# Mutating a minibinder against gamma-crystallin M3-like

The target is gamma-crystallin M3-like.

Target sequence: MMGKIIFYEDKNFQGRSYECMSDCSDMSSHFNRCQSCRVESGCFMVYERPNFMGNQYFMRRGEYPDYMRMQSMGMMFDNIRSCRMIPMHRGQFRMKIYERENFGGQSMELMDDCDSIMDRHRMSDCQSCNVMDGHWLMYEQPHFRGRMMYMRPGEHRSFRDQGFSNTRFMSMRRIMDSCN

Starting binder: MKYELVEVDEKEAEKIAKFFTKNQEKYKDKFELFDEVSGYRKYRIDYKDLLVLLVIDSKGNLYLNRAFRRKKKR

The two are predicted to dock like this:
Amino acid sequence: MMGKIIFYEDKNFQGRSYECMSDCSDMSSHFNRCQSCRVESGCFMVYERPNFMGNQYFMRRGEYPDYMRMQSMGMMFDNIRSCRMIPMHRGQFRMKIYERENFGGQSMELMDDCDSIMDRHRMSDCQSCNVMDGHWLMYEQPHFRGRMMYMRPGEHRSFRDQGFSNTRFMSMRRIMDSCN
Amino acid sequence: MKYELVEVDEKEAEKIAKFFTKNQEKYKDKFELFDEVSGYRKYRIDYKDLLVLLVIDSKGNLYLNRAFRRKKKR
């Protein structure tokens, strides 16, 4: 399934626009600032800084007409500088989480959403993970609360990101959204 | 509009969480659903100068997600 997001320089889908059907590492090549966007199909992760850095927010299909609307839905940054298209995943979801950075400490394999790693697995936090299958969202607090981070397939030895302060996660879920 | 959102400190967050847990029925008609994740419903509510993000599970337990105070931008 191919995703499509349209970014607009002005509020309410006005001004110069940029249509993206994959990843964009730096929005500044298209306009000075995105002030509205529309996810027409698929799902996207939007990022505060270029090159998929900083705070980030998961966007489903829908309209995002200004930053006040985006902030009221939990996107606590007012500048979108990069984005990733989240591919639809078929089949099994599998991720191994680790208590400490670089795959250290207690570990656990997950094949399903986990609303609290402490309650479900007696694990106090997650500071690294290996995503073997699927695409996942990680949350800094139990019950899918707090800031989120998108984890693509592969090894994530540290969650430290330039400009992103959270390096610990307590809940996570599979990205199974049909991304309508 | 020129304002910034400043996240409340831990003490204020605890008070807000207790307030909405206790007063859930009174304010439920003002909760705006904006997301649902794994059976958890995510809501927003404006309350005084606060933007409050809440999560309610399938059993009706309410958790404070995050809360912010609106302050005039300089």
């Amino acid at each position: 399934m191919m995703g499509k997001i349209i970014f607009y320089e002005d509020k309410n889908f006005q001004g110069r626009s940029y249509e993206c059907m994959s990843d964009c590492s730096d929005m500044s090549s298209h306009f000075n600032r995105c002030q509205s966007c529309r996810v027409e199909s698929g799902c996207f992760m939007v990022y505060e800084r270029p090159n998929f850095m900083g705070n980030q927010y998961f966007m489903r299909r829908g309209e995002y007409p200004d930053y006040m609307r985006m902030q009221s839905m939990g996107m606590m940054f007012d500048n979108i500088r990069s984005c990733r298209m989240i591919p639809m995943h078929r089949g099994q979801f599998r991720m191994k989480i680790y208590e400490r950075e670089n795959f250290g400490g207690q570990s656990m394999e997950l094949m399903d959403d986990c609303d609290s790693i402490m309650d479900r697995h007696r694990m106090s936090d997650c500071q690294s993970c290996n995503v073997m299958d699927g695409h996942w969202l990680m949350y800094e607090q139990p019950h899918f609360r707090g800031r989120m981070m998108y984890m693509r397939p592969g090894e994530h030895r540290s969650f430290r990101d330039q400009g992103f302060s959270n390096t610990r996660f307590m809940s996570m879920r599979r990205i199974m959204d049909s991304c309508n | 509009m020129k304002y910034e959102l400043v996240e409340v400190d831990e003490k204020e967050a605890e008070k807000i969480a207790k307030f909405f847990t206790k007063n859930q029925e009174k304010y439920k008609d003002k909760f705006e659903l904006f997301d649902e994740v794994s059976g958890y419903r995510k809501y927003r509510i404006d309350y005084k100068d606060l933007l409050v993000l809440l999560v309610i599970d399938s059993k009706g337990n309410l958790y404070l997600n995050r809360a912010f105070r609106r302050k005039k931008k300089r």

All structures and outcomes here are computed predictions about the interface; none is a laboratory measurement.

## Trial 1: F34->Y + K42->W

Binder F34 rests against target M73, while binder K42 lies on target F144 and hydrogen-bonds to its backbone. Predicted affinity falls sharply, leaving the starting binder as the incumbent. Y34 only grazes the methionine, and W42 keeps the packing without the hydrogen bond. Either loss could be responsible.

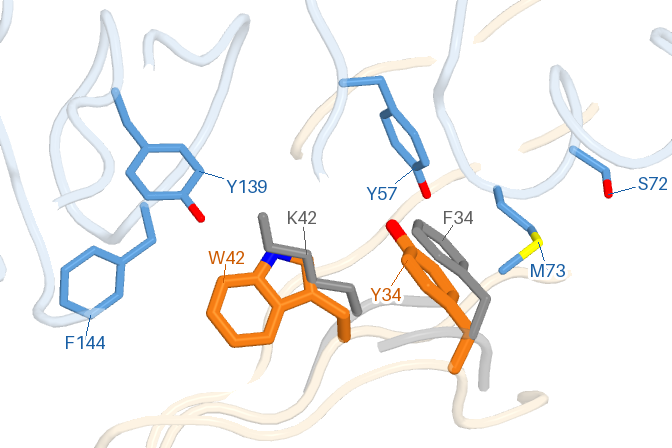
F34->Y + K42->W near target M73 and F144, with old side chains gray, new ones orange and target residues blue. The close-ups each come from a single predicted structure, whose polar contacts are dashed; the discussion ignores those that don't recur across predictions.

## Trial 2: M1->P + L53->N

Binder M1 has no steady partner, and L53, on strand 4, merely brushes target S72, G74 and M76. Predicted affinity rises, and both mutations enter the incumbent. N53 hydrogen-bonds to the backbone of target S72, while binder D35 and E36 engage target R173. An amide plausibly suits this backbone better than leucine, although P1, despite lacking steady contact, may contribute.

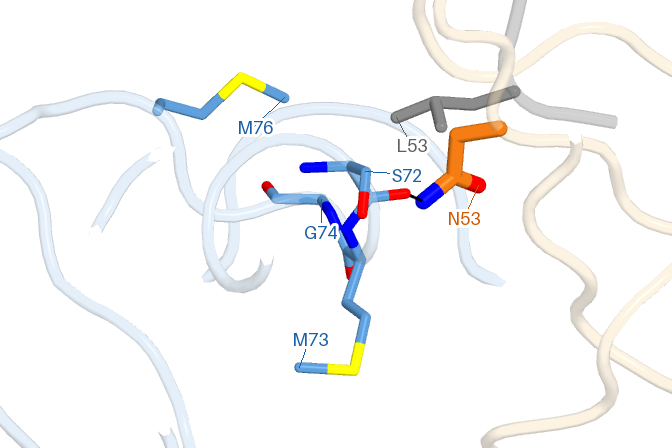
L53->N beside target S72, G74 and M76.

## Trial 3: D35->E + R66->L

Binder D35 forms salt bridges with target R60 and R173, and binder R66 leans on target M76. Predicted affinity is essentially unchanged, so the incumbent stays. E35 preserves both bridges, and L66 meets target G74 and M76. Retaining the charge and the packing probably explains the tie.

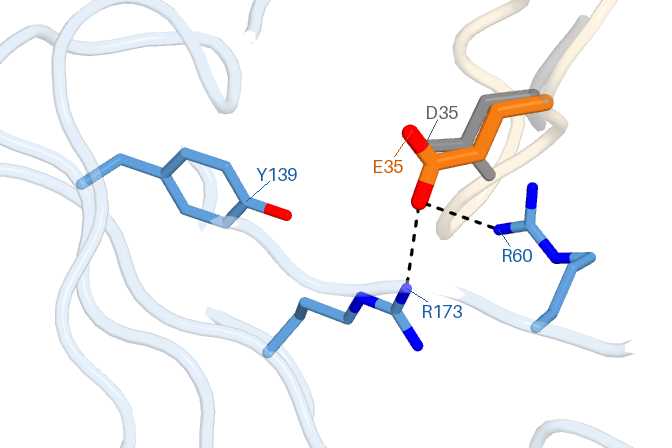
D35->E with target R60 and R173.

## Trial 4: E36->G + L51->K

The backbone of binder E36 hydrogen-bonds to target R173, and binder L51 touches target M68. The variant is far inferior by the score and is dropped. It has no reliable placement on the target, so contacts cannot explain the result. Glycine may loosen strand 2, or lysine may suit the methionine poorly.

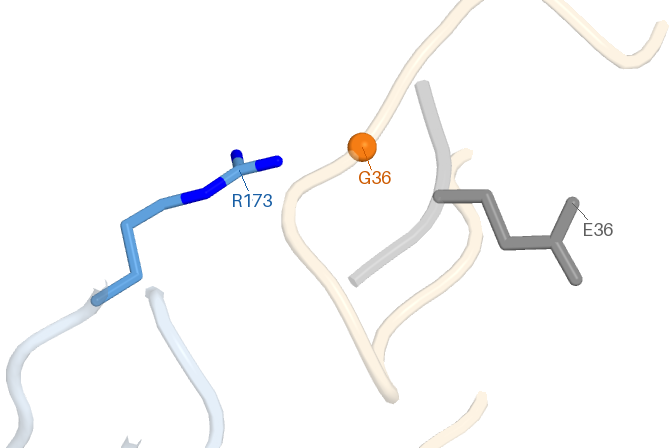
E36->G overlaid on the incumbent's pose, near target R173.

## Trial 5: F34->M + L64->Q

Binder F34 contacts target M73, while binder L64 makes a backbone hydrogen bond to target R145. Predicted affinity falls steeply, and the incumbent holds. No dependable binding pose emerges. Glutamine could make the same backbone bond, so the cost may lie in losing the aromatic ring or leucine's support of the fold.

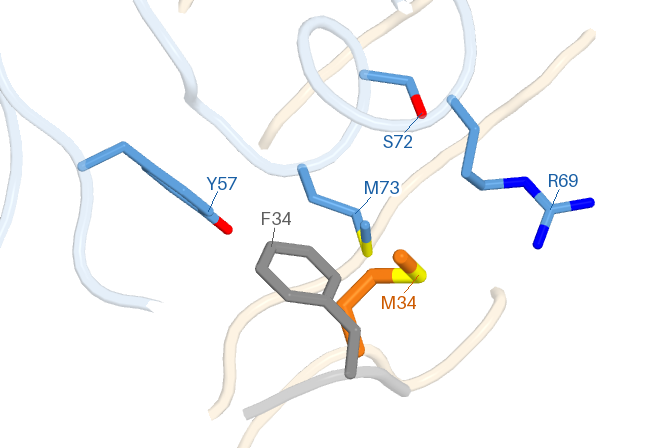
F34->M superimposed on the incumbent's pose, beside target S72 and M73.

## Trial 6: D35->E + F68->Y

Binder D35 pairs with target R60 and R173, whereas binder F68 only skims target Q71. This pair is inferior by the score and is set aside. E35 keeps both bridges and Y68 stays marginal, but binder V37 leaves target F144. Since E35 also appears in the neutral trial 3, suspicion leans toward tyrosine, without isolating it.

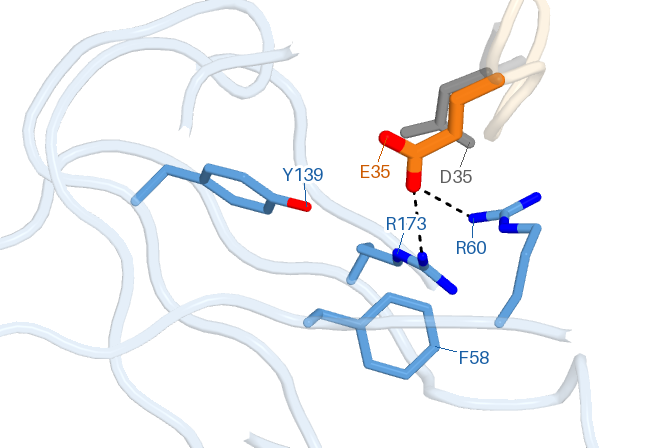
D35->E among target F58, R60 and R173.

## Trial 7: F34->W + K42->P

Binder F34 sits against target M73, and binder K42 bonds to the backbone of target F144. A large fall in predicted affinity leaves the incumbent in place. W34 still reaches the methionine, but P42 has no lasting contact. Proline lacks lysine's amino group and probably also distorts strand 3.

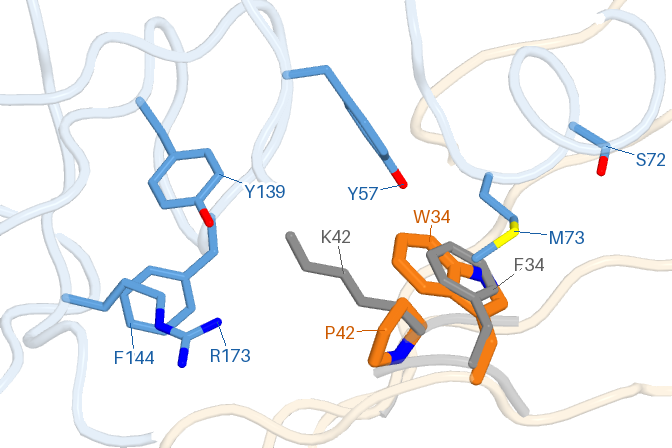
F34->W + K42->P with target M73, F144 and R173.

## Trial 8: K42->E + Y63->H

Binder K42 holds target F144 despite the nearby positive charge of target R173; binder Y63 lies against target H143 and R145. The variant is much inferior by the score and is discarded. H63 retains both partners, but E42 only grazes target M73. Lysine's contacts may be worth more than relief from charge repulsion.

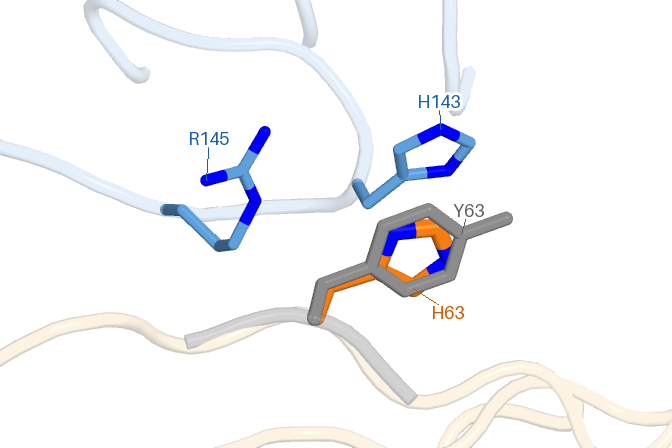
Y63->H beside target H143 and R145.

## Trial 9: Y63->I + R66->L

On binder strand 5, Y63 meets target H143 and R145, and R66 meets target M76. Predicted affinity falls, and neither mutation is kept. Both replacements keep those partners, so the contacts explain little. With L66 also present in the neutral trial 3, losing tyrosine's broad ring is the likelier cost.

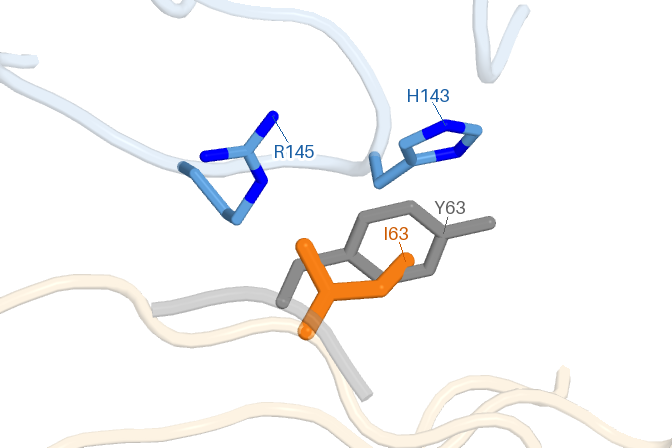
Y63->I beside target H143 and R145.

## Trial 10: V37->Y + R44->K

Binder V37 nestles against target F144 and R173. Binder R44 touches target R69 and hydrogen-bonds to target S72. By the score, the result is inferior to the incumbent, which stays. Y37 adds a hydrogen bond to target Y139, but K44 lacks arginine's bond and binder D35 loses its bridge to target R173. These losses seem to outweigh the gain.

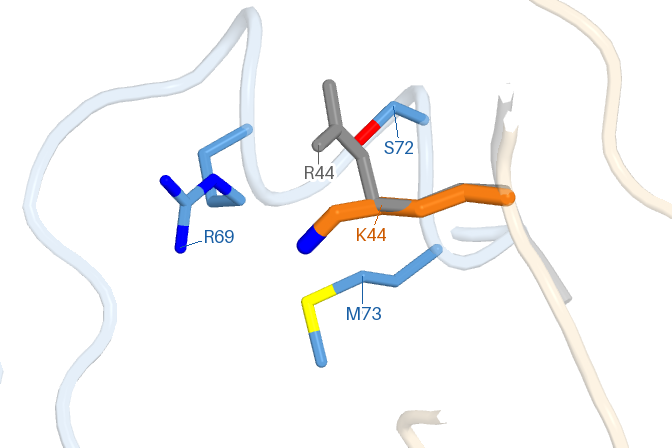
R44->K near target R69, S72 and M73.

## Trial 11: K42->L + N65->E

Binder K42 and N65 hydrogen-bond to the target backbone at F144 and G146, respectively. Predicted affinity falls heavily, and the pair is rejected. E65 preserves asparagine's contacts, whereas L42 finds no steady partner. This again suggests a need for lysine's amino group, although position 42 never changes alone.

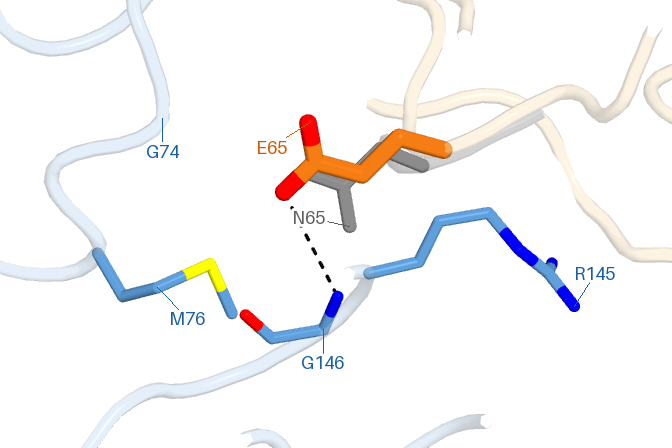
N65->E with target R145 and G146.

## Trial 12: L5->V + N53->Y

Binder L5, on strand 1, contacts target M68 and Q71, while binder N53 bonds to the backbone of target S72. Far inferior by the score, this variant is not retained. Its position on the target is uncertain. Valine may be too short, or tyrosine too bulky so near the target backbone.

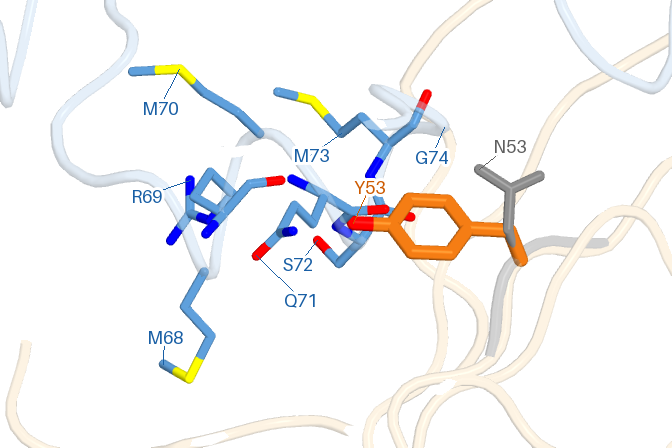
N53->Y laid over the incumbent's pose, near target Q71, S72 and M73.

## Trial 13: E32->Q + D35->Q

Binder E32 hardly reaches target R69, but binder D35 bridges target R60 and R173. Predicted affinity falls markedly, so both acids stay. Q32 has no stable contact, and Q35 only brushes its neighbours. Neutral amides cannot form salt bridges, which likely matters on this arginine-rich surface.

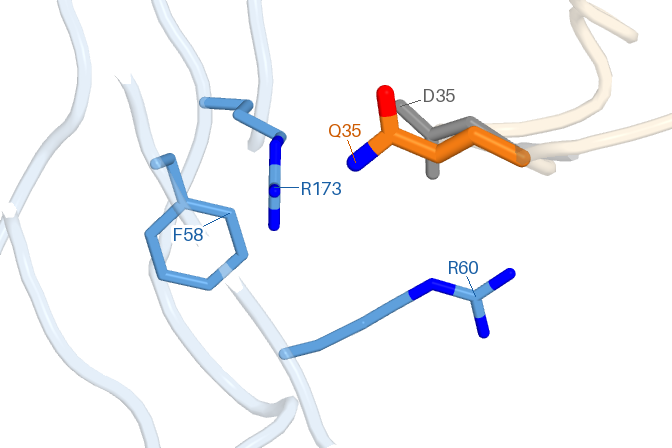
D35->Q among target F58, R60 and R173.

## Trial 14: E4->K + R44->S

Binder E4 makes no steady contact. Binder R44 bonds to target S72 but lies near the similarly charged target R69. The variant is superior by the score and becomes the incumbent. S44 hydrogen-bonds to the backbone of target S72 as binder N53 gives up that role, and binder L5, F34 and L51 find new packing partners. Small, neutral serine plausibly relieves repulsion and crowding, though an indirect effect of K4 remains possible.

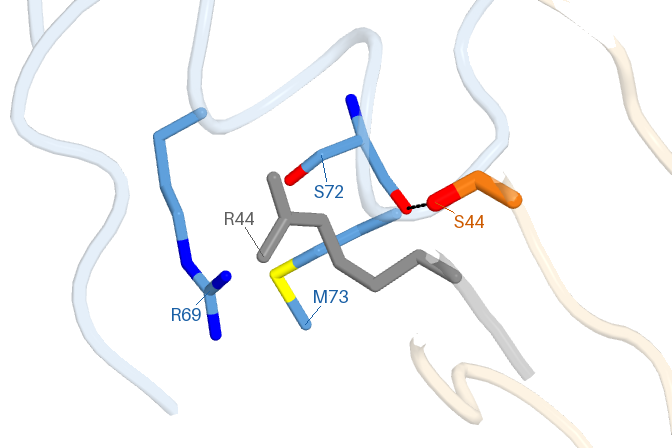
R44->S near target R69, S72 and M73.

## Trial 15: E32->Q + V55->L

Binder E32 now forms a salt bridge with target R69, and binder V55 touches target R145. Predicted affinity falls a long way, and the incumbent stands. Q32 loses the bridge; L55 additionally reaches target H143, while binder Y63 parts from target R145. Lost charge pairing and crowding by leucine are both plausible causes.

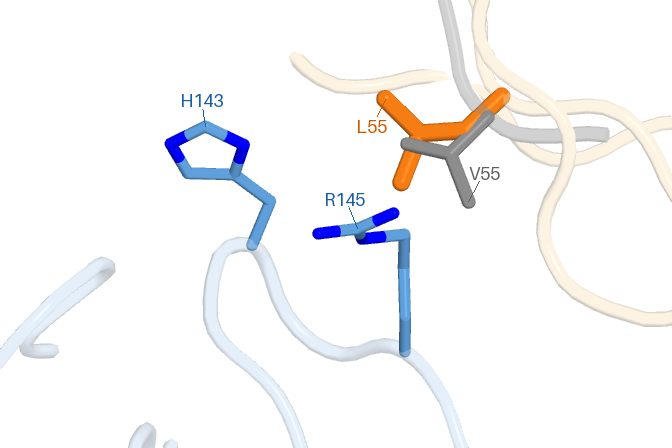
V55->L beside target H143 and R145.

## Trial 16: L5->N + V37->D

Binder L5 rests on target Q71 and M76, and binder V37 on target F144 and R173. The pair proves greatly inferior by the score and is dropped. In a shifted pose, N5 hydrogen-bonds to target Q71 and D37 bridges target R60 and R173. These polar links apparently cannot replace hydrophobic packing, and D37 may compete with binder D35, which loses one bridge.

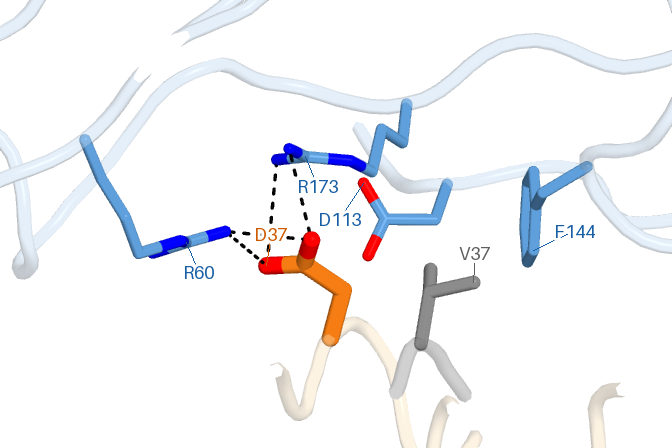
V37->D with target R60, F144 and R173.

## Trial 17: N53->A + L64->E

Binder N53 now lies against target M76, while the backbone of binder L64 bonds to target R145. Predicted affinity falls sharply; the incumbent is unchanged. E64 gains a salt bridge to that arginine, but A53 makes only glancing contact and the binder shifts. The new bridge may come at the expense of the wider fit.

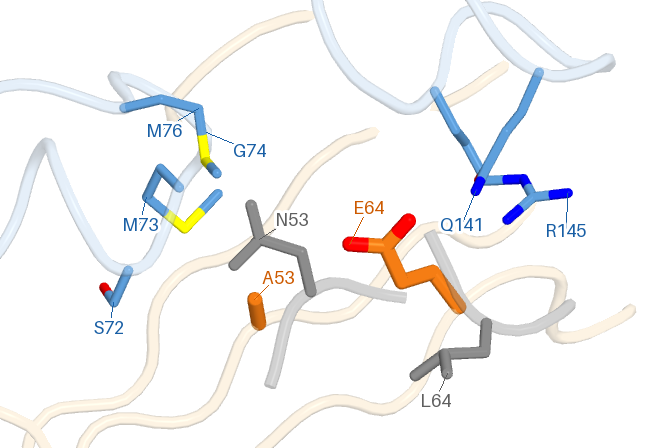
N53->A + L64->E near target S72, M76 and R145.

## Trial 18: E36->D + N65->H

Binder E36 bonds through its backbone to target R173, and binder N65 engages target R145 and G146. By the score this variant is far inferior, and it is not adopted. H65 keeps both partners, but D36 disengages and binder D35 loses its bridge to target R173. Aspartate's low strand propensity may unsettle this segment.

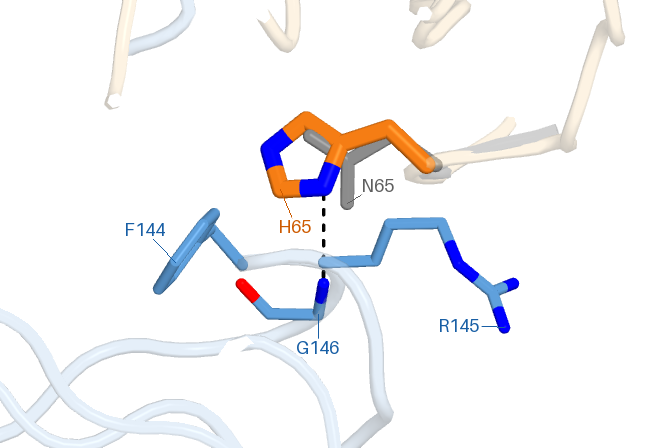
N65->H with target F144, R145 and G146.

## What the target wants from a binder

The best design comes from trial 14 and carries M1->P + E4->K + R44->S + L53->N. It is far superior to the start by the score, with a confidently predicted interface.

Final binder: PKYKLVEVDEKEAEKIAKFFTKNQEKYKDKFELFDEVSGYRKYSIDYKDLLVNLVIDSKGNLYLNRAFRRKKKR

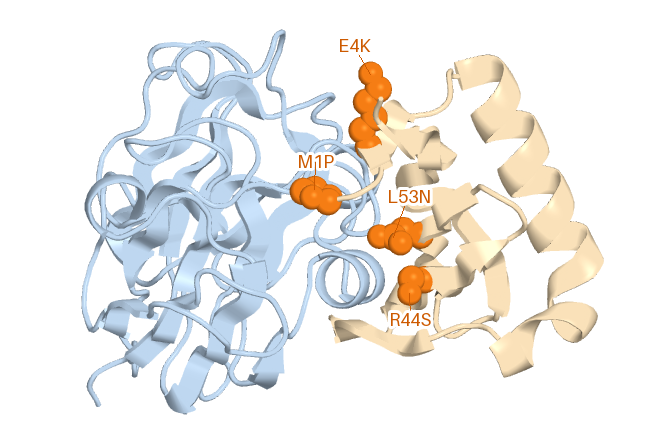
The final complex, with the target pale blue, the binder pale orange and side chains changed from the start as orange spheres.

The predictions favor acids at binder positions 32 and 35, facing target R69 and the target R60/R173 pair. They also favor side chains that hydrogen-bond to the target backbone: lysine at 42, small neutral serine at 44 and asparagine at 65. A compact amide suits position 53. Binder S38 and Y40 bond to target D113 and D115, but remain untested.

For packing, the preferred binder keeps hydrophobic L5 and L51 against target Q71 and M76, aromatic F34 against target M73, small V37 against target F144, and V55 and aromatic Y63 against target R145.

The predictions argue against replacing binder K42, neutralizing the acids, making the packing residues polar, or putting glycine or aspartate at 36. Extra polar bonds do not appear to pay when existing contacts are displaced. Because every trial pairs two mutations, each single-position preference remains an inference.